# Changing an antibody against a wheat GRF-type domain

This site poses a mixed chemical problem. It combines positively charged arginines, broad aromatic rings, small polar side chains and exposed loop backbone, so a binder has to supply charge, packing and hydrogen bonds close together. The target is a GRF-type domain-containing protein from Triticum, possibly just one domain of it.

Target: MSSGSHGSSASSRFRSGGTSPIPYRVHPMDYEPSVNCYCGRKAPLLTSWTDANPGRRYLCCSRATQGCGFWRWFDPRASPYLRQLLLDLRSKIVRMEGKNALLHMSLEQALCKARR

Starting antibody Fv: VH: EVQLVESGGGLVQPGGSLRLSCAASGFTISSALMTWVRQAPGKGLEWVSYISGGIGNTYYADSVKGRFTISRDNSKNTLYLQMNSLRAEDTAVYYCARGTTVDNLRTMVVWGQGTLVTVSS VL: DIQMTQSPSSLSASVGDRVTITCQASQDIDEALNWYQQKPGKAPKLLIYDAEDLHTGVPSRFSGSGSGTDFTFTISSLQPEDIATYYCQQIYGLPPTFGQGTKVEIK

Computed backbone of the complex, before any changes:
């Protein structure tokens, strides 16, 4: 959950594809033909959710924090329309998840008071 | 605010050694890919070395491999370039730079002001 | 290594002119190309990344385009503060090489 330290970059991140709002349907290693990073290992196929490239798949070094700097875009650049649509959907999902968390806390508090 | 400040440049004789420092502020140095780029007087930019985030894998230009060592001290939030067996062609302003945390990590988004190294007999 | 060739090596233009700089890679580098500005006596500054994406805070008169081997950097209306040397850099391969630079001056 990326809340509110200054800068969305949270400058410490080595996997620069951002936080995925949805799980992968296909395991990142389950693609062919194989592409290797500079380290000689098969590069995972991941999905970026950054503001610039939401929903755009890429290949990078599998050694995330030890990464060799390898990066290849797999998908072409999205149209401006599709990019904005994906960003809007990402924002809606984050907002709805936040509301769900607050509702669960409120329900638990109410249930706790009712027992006592 | 993110800042990088280089130091340690100066005049040194051929075959000598020098250690450059790059003090980082506003971010944790181990969180980013860090780069050294040099520029000989009146010439263009030349990539020298980078160190990846985390445990820090290192990569070097062929022209400096075996003579230069990039490193960092996380407790001092400082990047280093140890330069040994210096040659006249190593004369340049040396810049440190921080990679982006968005998408391709080798895009250099923050640069220091540089430190001059002069190798002359 | 991937060689980057910039053209022209220098140019002079008037305030308000459209300025175009090209960069050619010795092999296909997809969109993995950055443009930097370096004013005299100063450190480089990122303007454009991934061929066409404008870095935060960069004026909209700057733009980039291209993919593969041929890339273009444009200043739509040259301003006095745009006097600088401009460098392309590929970040597709290792080592990540720069072009030789294009010096831009005002007539």
């Amino acid at each position: 959950m990326s809340s509110g330290s200054h800068g969305s970059s949270a400058s410490s991140r080595f996997r620069s594809g951002g936080t995925s709002p949805i799980p992968y349907r296909v395991h990142p290693m389950d693609y062919e033909p194989s592409v290797n990073c500079y380290c000689g290992r098969k590069a995972p196929l991941l999905t970026s959710w950054t503001d610039a490239n939401p929903g755009r798949r890429y290949l990078c070094c599998s050694r995330a924090t030890q990464g060799c700097g390898f990066w290849r875009w797999f998908d072409p650049r999205a149209s401006p329309y599709l990019r904005q649509l994906l960003l809007d959907l990402r924002s809606k999902i984050v907002r709805m998840e936040g509301k769900n968390a607050l509702l669960h806390m409120s329900l638990e508090q109410a249930l706790c008071k009712a027992r006592r | 605010e993110v800042q990088l400040v280089e130091s340690g440049g100066g005049l040194v004789q051929p075959g000598g050694s020098l250690r450059l420092s790059c003090a980082a502020s506003g971010f944790t140095i181990s969180s980013a890919l860090m780069t050294w780029v040099r520029q000989a007087p009146g010439k263009g930019l030349e990539w020298v070395s980078y160190i990846s985030g985390g445990i820090g894998n290192t990569y070097y230009a062929d022209s400096v491999k075996g003579r230069f060592t990039i490193s960092r001290d996380n407790s001092k939030n400082t990047l280093y370039l140890q330069m040994n067996s210096l040659r006249a062609e190593d004369t340049a302003v040396y810049y440190c730079a921080r990679g982006t945390t968005v998408d391709n990590l080798r895009t250099m988004v923050v640069w220091g002001q540089g430190t001059l190294v002069t190798v002359s007999s | 290594d991937i060689q980057m060739t910039q053209s022209p090596s220098s140019l002079s233009a008037s305030v308000g002119d459209r300025v175009t700089i090209t960069c050619q890679a010795s092999q296909d580098i997809d969109e993995a190309l950055n443009w930097y500005q370096q004013k005299p006596g100063k450190a480089p500054k990122l303007l454009i990344y991934d061929a066409e994406d404008l870095h935060t805070g960069v004026p909209s008169r700057f733009s980039g385009s291209g993919s593969g081997t041929d890339f273009t950097f444009t200043i739509s209306s040259l301003q006095p503060e745009d006097i600088a040397t401009y460098y392309c850099q590929q970040i597709y391969g290792l080592p990540p090489t720069f072009g030789q630079g294009t010096k831009v001056e005002i007539k």

HC and LC denote the binder's heavy and light chains, numbered sequentially along each sequence. All structures and binding outcomes here come from computation, not measurement. Each mutant is made from the incumbent, the best design so far, and compared with it.

## N to F at HC position 104

Problem: HC N104, in CDR-H3, packs against target W71. Is the mutant with F here a stronger binder?

Solution: No, it is predicted to be weaker. It has no reliable pose, so its contacts are unknown. The spot beside the tryptophan may suit a small polar side chain better than a ring.

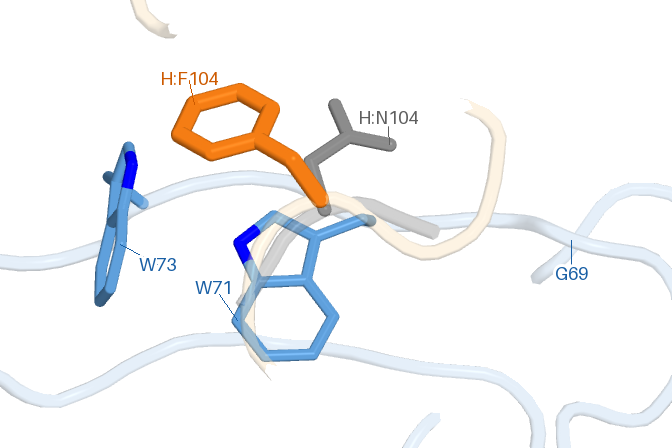
N to F at HC position 104 near target G69, W71 and W73, with the old side chain gray, the new one orange and target residues blue. Throughout, dashed lines are the polar contacts of just the one model drawn; the discussion ignores those that don't recur across predictions.

## R to Y at HC position 106

Problem: HC R106, in CDR-H3, hydrogen-bonds to target Y38 and the G69 backbone, packing on both, but lies near the like charge of target R72. Does Y make a worse binder?

Solution: Yes, predicted binding is far worse, and no dependable pose emerges. A rigid, neutral ring probably cannot replace a flexible, positively charged hydrogen-bond donor.

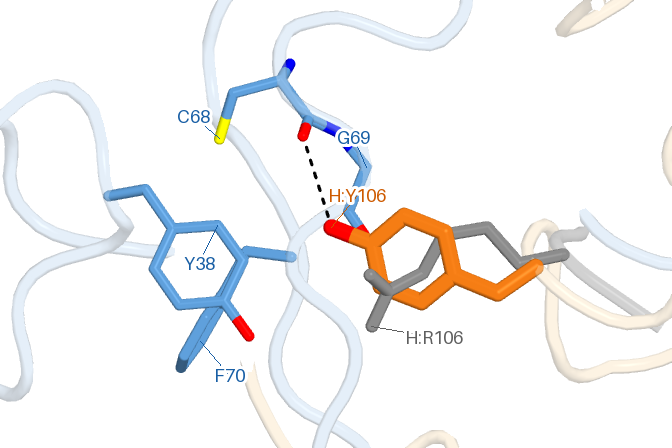
R to Y at HC position 106, with target Y38, C68, G69 and F70.

## L to K at HC position 105

Problem: HC L105, in CDR-H3, makes no lasting target contact. Should we worry about changing it to K?

Solution: Yes, binding is predicted to worsen greatly. The pose is uncertain and offers no explanation, though added positive charge may be unwelcome at this point in the loop.

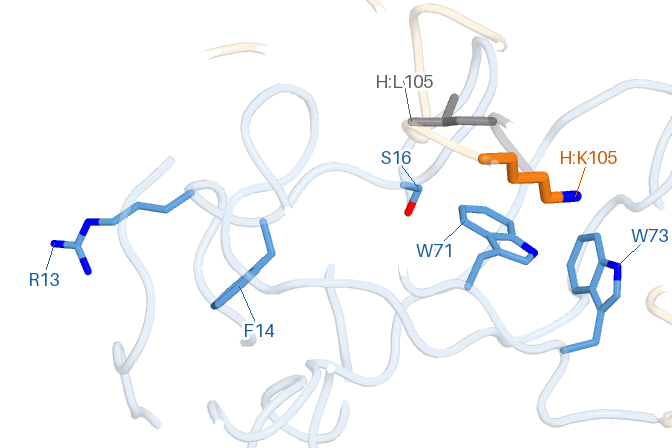
L to K at HC position 105, with target R13, F14, S16, W71 and W73.

## S to F at HC position 31 and Y to L at HC position 59

Problem: HC S31, in CDR-H1, has no steady contact, while HC Y59, in CDR-H2, rests against target C68. Would a mutant with F and L, respectively, outcompete the incumbent?

Solution: No, it is expected to lose. With no trustworthy pose and both changes made together, neither can be singled out.

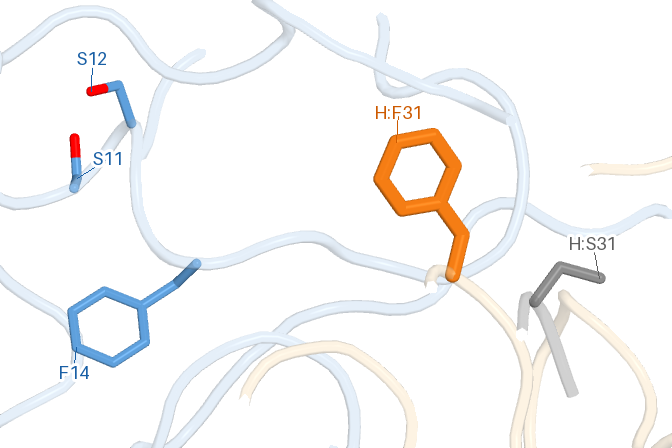
S to F at HC position 31, with target S11, S12 and F14.

## E to L at LC position 31

Problem: LC E31, in CDR-L1, forms salt bridges with target R56 and R77. How does the L mutant compare with the incumbent in affinity?

Solution: Its predicted affinity falls short, and its pose is unresolved. Leucine cannot pair with arginine's charge, so losing the salt bridges is the likely cost.

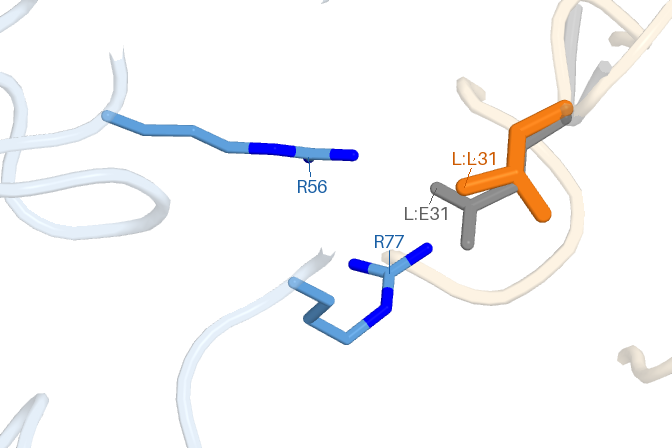
E to L at LC position 31, with target R56 and R77.

## S to F at HC position 30 and A to W at HC position 32

Problem: HC S30 and A32, in CDR-H1, have no regular contact with the target. True or false: changing them to F and W strengthens binding.

Solution: False; modelled binding gets weaker, with no convincing pose. The added bulk may disturb the loop, but either change could be responsible.

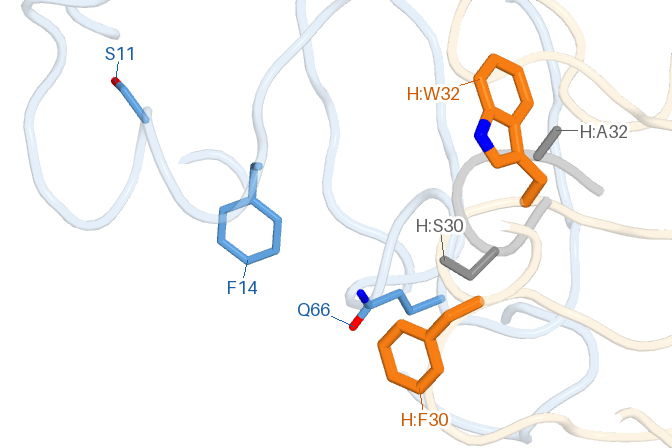
S to F at HC position 30 and A to W at HC position 32, with target S11, F14 and Q66.

## I to V at HC position 55

Problem: HC I55, in CDR-H2, does not consistently touch the target. Is the V mutant a stronger binder?

Solution: No, it is predicted to bind about as well. HC V55 packs against target A64, and the HC L33 backbone gains a hydrogen bond to target Q66, but these seem to add little. The starting design remains the incumbent.

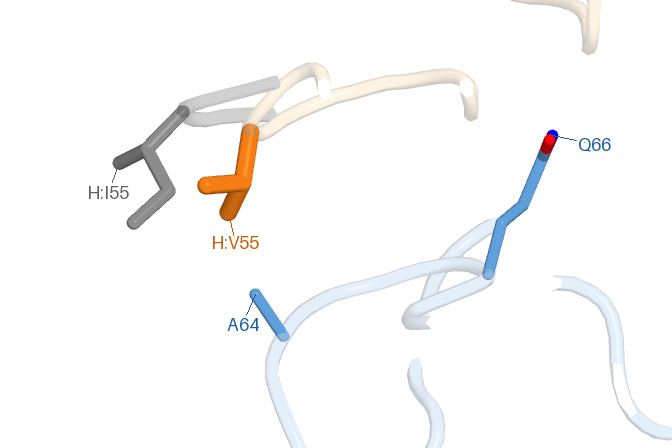
I to V at HC position 55, with target A64 and Q66.

## I to G at HC position 55

Problem: The same HC I55, with no steady contact, now becomes G. Is this mutant a worse binder than the incumbent?

Solution: No, it is predicted to bind better and becomes the incumbent. Glycine makes no lasting contact either, but HC G53 gains a backbone-to-backbone hydrogen bond with target T65. Glycine may let the loop bend in a way that branched isoleucine and valine resist.

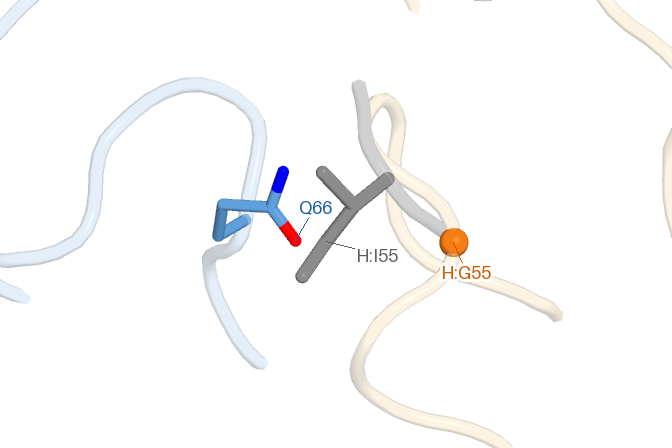
I to G at HC position 55, with target Q66.

## D to E at HC position 103

Problem: HC D103, in CDR-H3, hydrogen-bonds to target S48, T50 and N53 and packs on T50, W71 and W73. Should we worry about changing it to E?

Solution: No, this is expected to enhance binding, and the change is kept. HC E103 preserves those contacts and also packs against target N53. Its extra methylene plausibly seats the same carboxylate more comfortably.

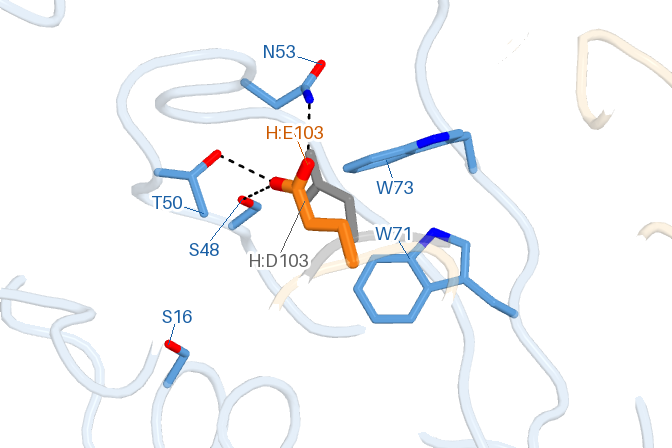
D to E at HC position 103, with target S16, S48, T50, N53, W71 and W73.

## G to Q at HC position 53 and L to R at LC position 94

Problem: HC G53, in CDR-H2, shares a backbone hydrogen bond with target T65. LC L94, in CDR-L3, lies against target Y38. Would a mutant with Q and R, respectively, outcompete the incumbent?

Solution: Yes, the prediction is that it would, and both changes carry forward. HC Q53 keeps the backbone bond and adds packing on T65. LC R94 still packs on Y38 and hydrogen-bonds to the target C68 backbone.

The pose shifts: HC S52 bonds to the T65 backbone, HC N57 settles against target G67, and HC Y59 leaves C68. A closer fit to this target loop may explain the gain, though neither change can claim it alone.

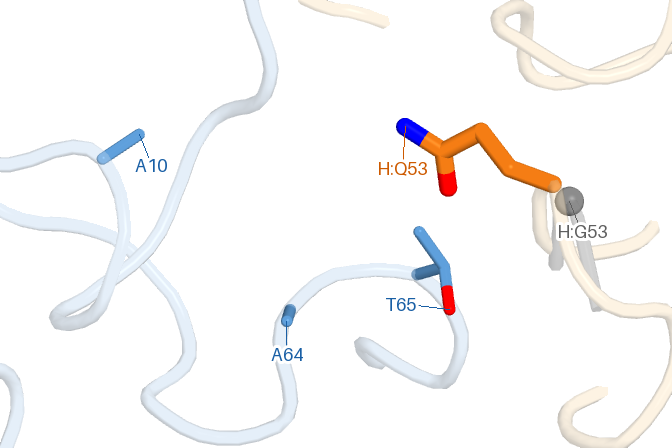
G to Q at HC position 53, with target A10, A64 and T65.

## L to P at HC position 105 and R to K at HC position 106

Problem: In the incumbent, HC L105 grazes target W71. HC R106 packs on target Y38 and hydrogen-bonds to it and to the G69 backbone. How does a mutant with P and K, respectively, compare in affinity?

Solution: It is predicted to outperform the incumbent and takes its place. HC P105 packs on target G69 and W71, while HC K106 retains the hydrogen bonds without the Y38 packing. HC Y50 gains packing on target C68, though hydrogen bonds from HC E103 to target S48 and HC N104 to W71 disappear.

Proline may steady the loop while lysine preserves a charged donor, but their contributions cannot be separated.

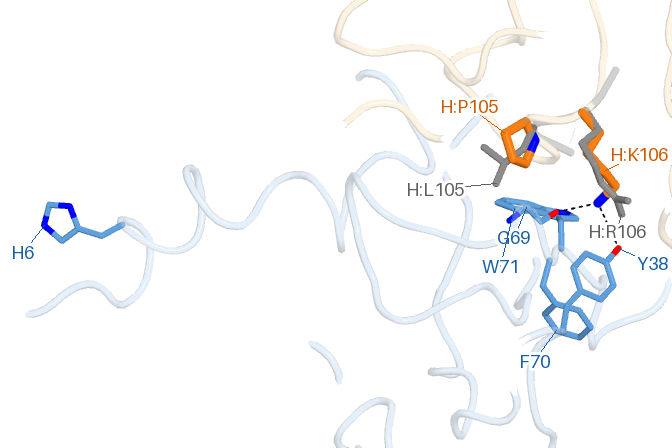
L to P at HC position 105 and R to K at HC position 106, with target H6, Y38, G69, F70 and W71.

## V to I at HC position 102 and D to E at LC position 53

Problem: HC V102, in CDR-H3, brushes target R15 and T50. LC D53, in CDR-L2, forms a salt bridge with target R77. True or false: changing them to I and E strengthens binding.

Solution: False; computed binding is essentially unchanged, and the incumbent stays. HC I102 only skims target T50 and W71. LC E53 keeps the salt bridge and adds packing on target A52. Both changes preserve side-chain character, which may be why little happens.

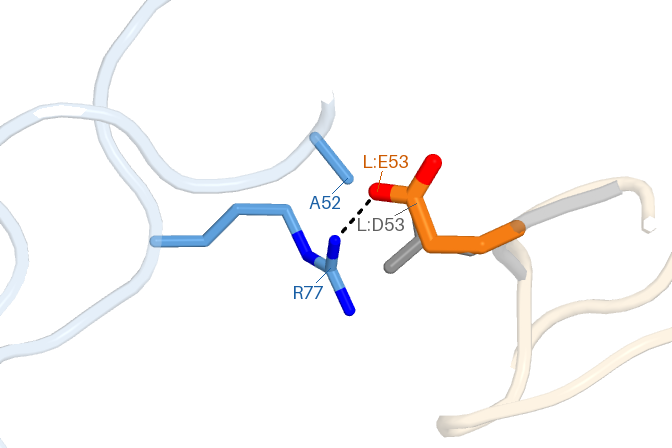
D to E at LC position 53, with target A52 and R77 and the old binder laid onto the new pose.

## N to I at HC position 104 and G to L at LC position 93

Problem: HC N104 packs on target W71, and LC G93, in CDR-L3, scarcely meets target Y38. Is a mutant with I and L, respectively, a stronger binder?

Solution: No, it is predicted to be far weaker. HC I104 packs on target W71 and W73, while LC L93 only grazes target Y38 and R72. HC E103 regains its bond to target S48, and LC D50 gains salt bridges with target R56 and R77.

However, HC Y50 loses its packing on target C68, and LC R94 loses its bond to that residue's backbone. These losses may outweigh the gains, and either change could cause them.

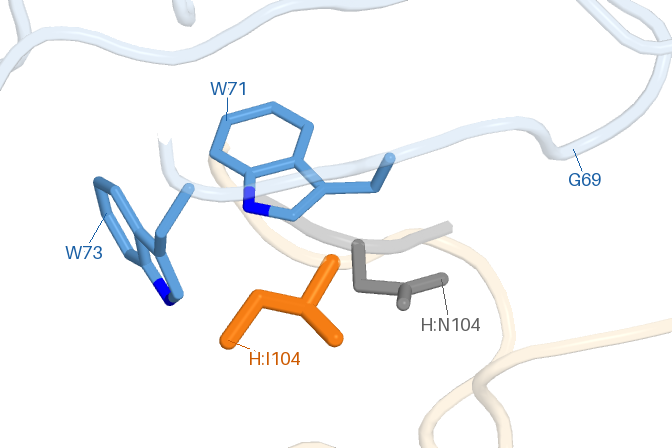
N to I at HC position 104, with target G69, W71 and W73.

## N to P at HC position 104

Problem: HC N104, still against target W71, now becomes P. Is this mutant a worse binder than the incumbent?

Solution: Yes, its predicted binding is worse. HC P104 keeps the W71 packing and HC E103 again bonds to target S48, but the same C68 contacts vanish, along with the bond from HC K106 to the target G69 backbone. Since F, I and P all appear in weaker mutants, asparagine may support a loop shape that these nonpolar residues do not.

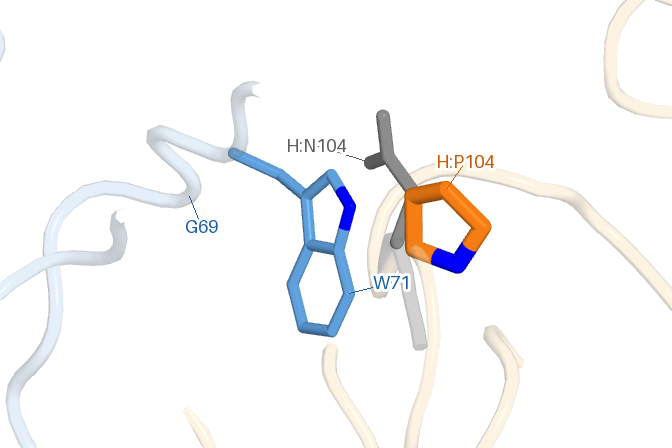
N to P at HC position 104, with target G69 and W71.

## What the target asks of a binder

The best design combines G to Q at 53, I to G at 55, D to E at 103, L to P at 105 and R to K at 106 in HC with L to R at 94 in LC. It is predicted to bind far better than the start, with a confidently modelled interface.

Final design: VH: EVQLVESGGGLVQPGGSLRLSCAASGFTISSALMTWVRQAPGKGLEWVSYISQGGGNTYYADSVKGRFTISRDNSKNTLYLQMNSLRAEDTAVYYCARGTTVENPKTMVVWGQGTLVTVSS VL: DIQMTQSPSSLSASVGDRVTITCQASQDIDEALNWYQQKPGKAPKLLIYDAEDLHTGVPSRFSGSGSGTDFTFTISSLQPEDIATYYCQQIYGRPPTFGQGTKVEIK

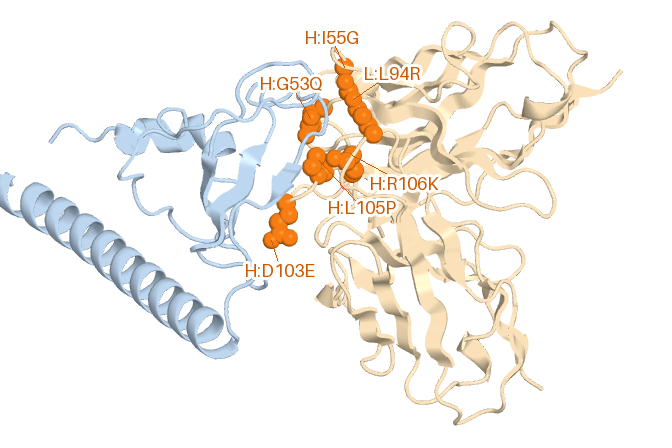
The whole final complex, with the target pale blue, the binder pale orange and side chains that differ from the start as orange spheres.

The predictions favor acidic side chains facing target R56 and R77, supplied by LC E31, E52 and D53. Nearby, LC D50 hydrogen-bonds to target W73, and LC Y92 engages target R72 and Y38.

In CDR-H3, they favor glutamate at HC 103, bonding to target T50 and N53 beside the tryptophans, and asparagine at HC 104 against W71. Proline at HC 105 is favored together with lysine at HC 106, which donates hydrogen bonds to target Y38 and G69.

Along the target loop from T65 to C68, they favor hydrogen bonding, much of it to backbone, from HC Y50, S52, Q53, G54, G56 and N57 and from LC R94. Glycine at HC 55 appears to help without touching the target.

The predictions argue against nonpolar replacements at HC 104, lysine at HC 105, tyrosine at HC 106 and removing the charge at LC 31. Large aromatics in CDR-H1 also look unpromising, although they appear only in paired changes.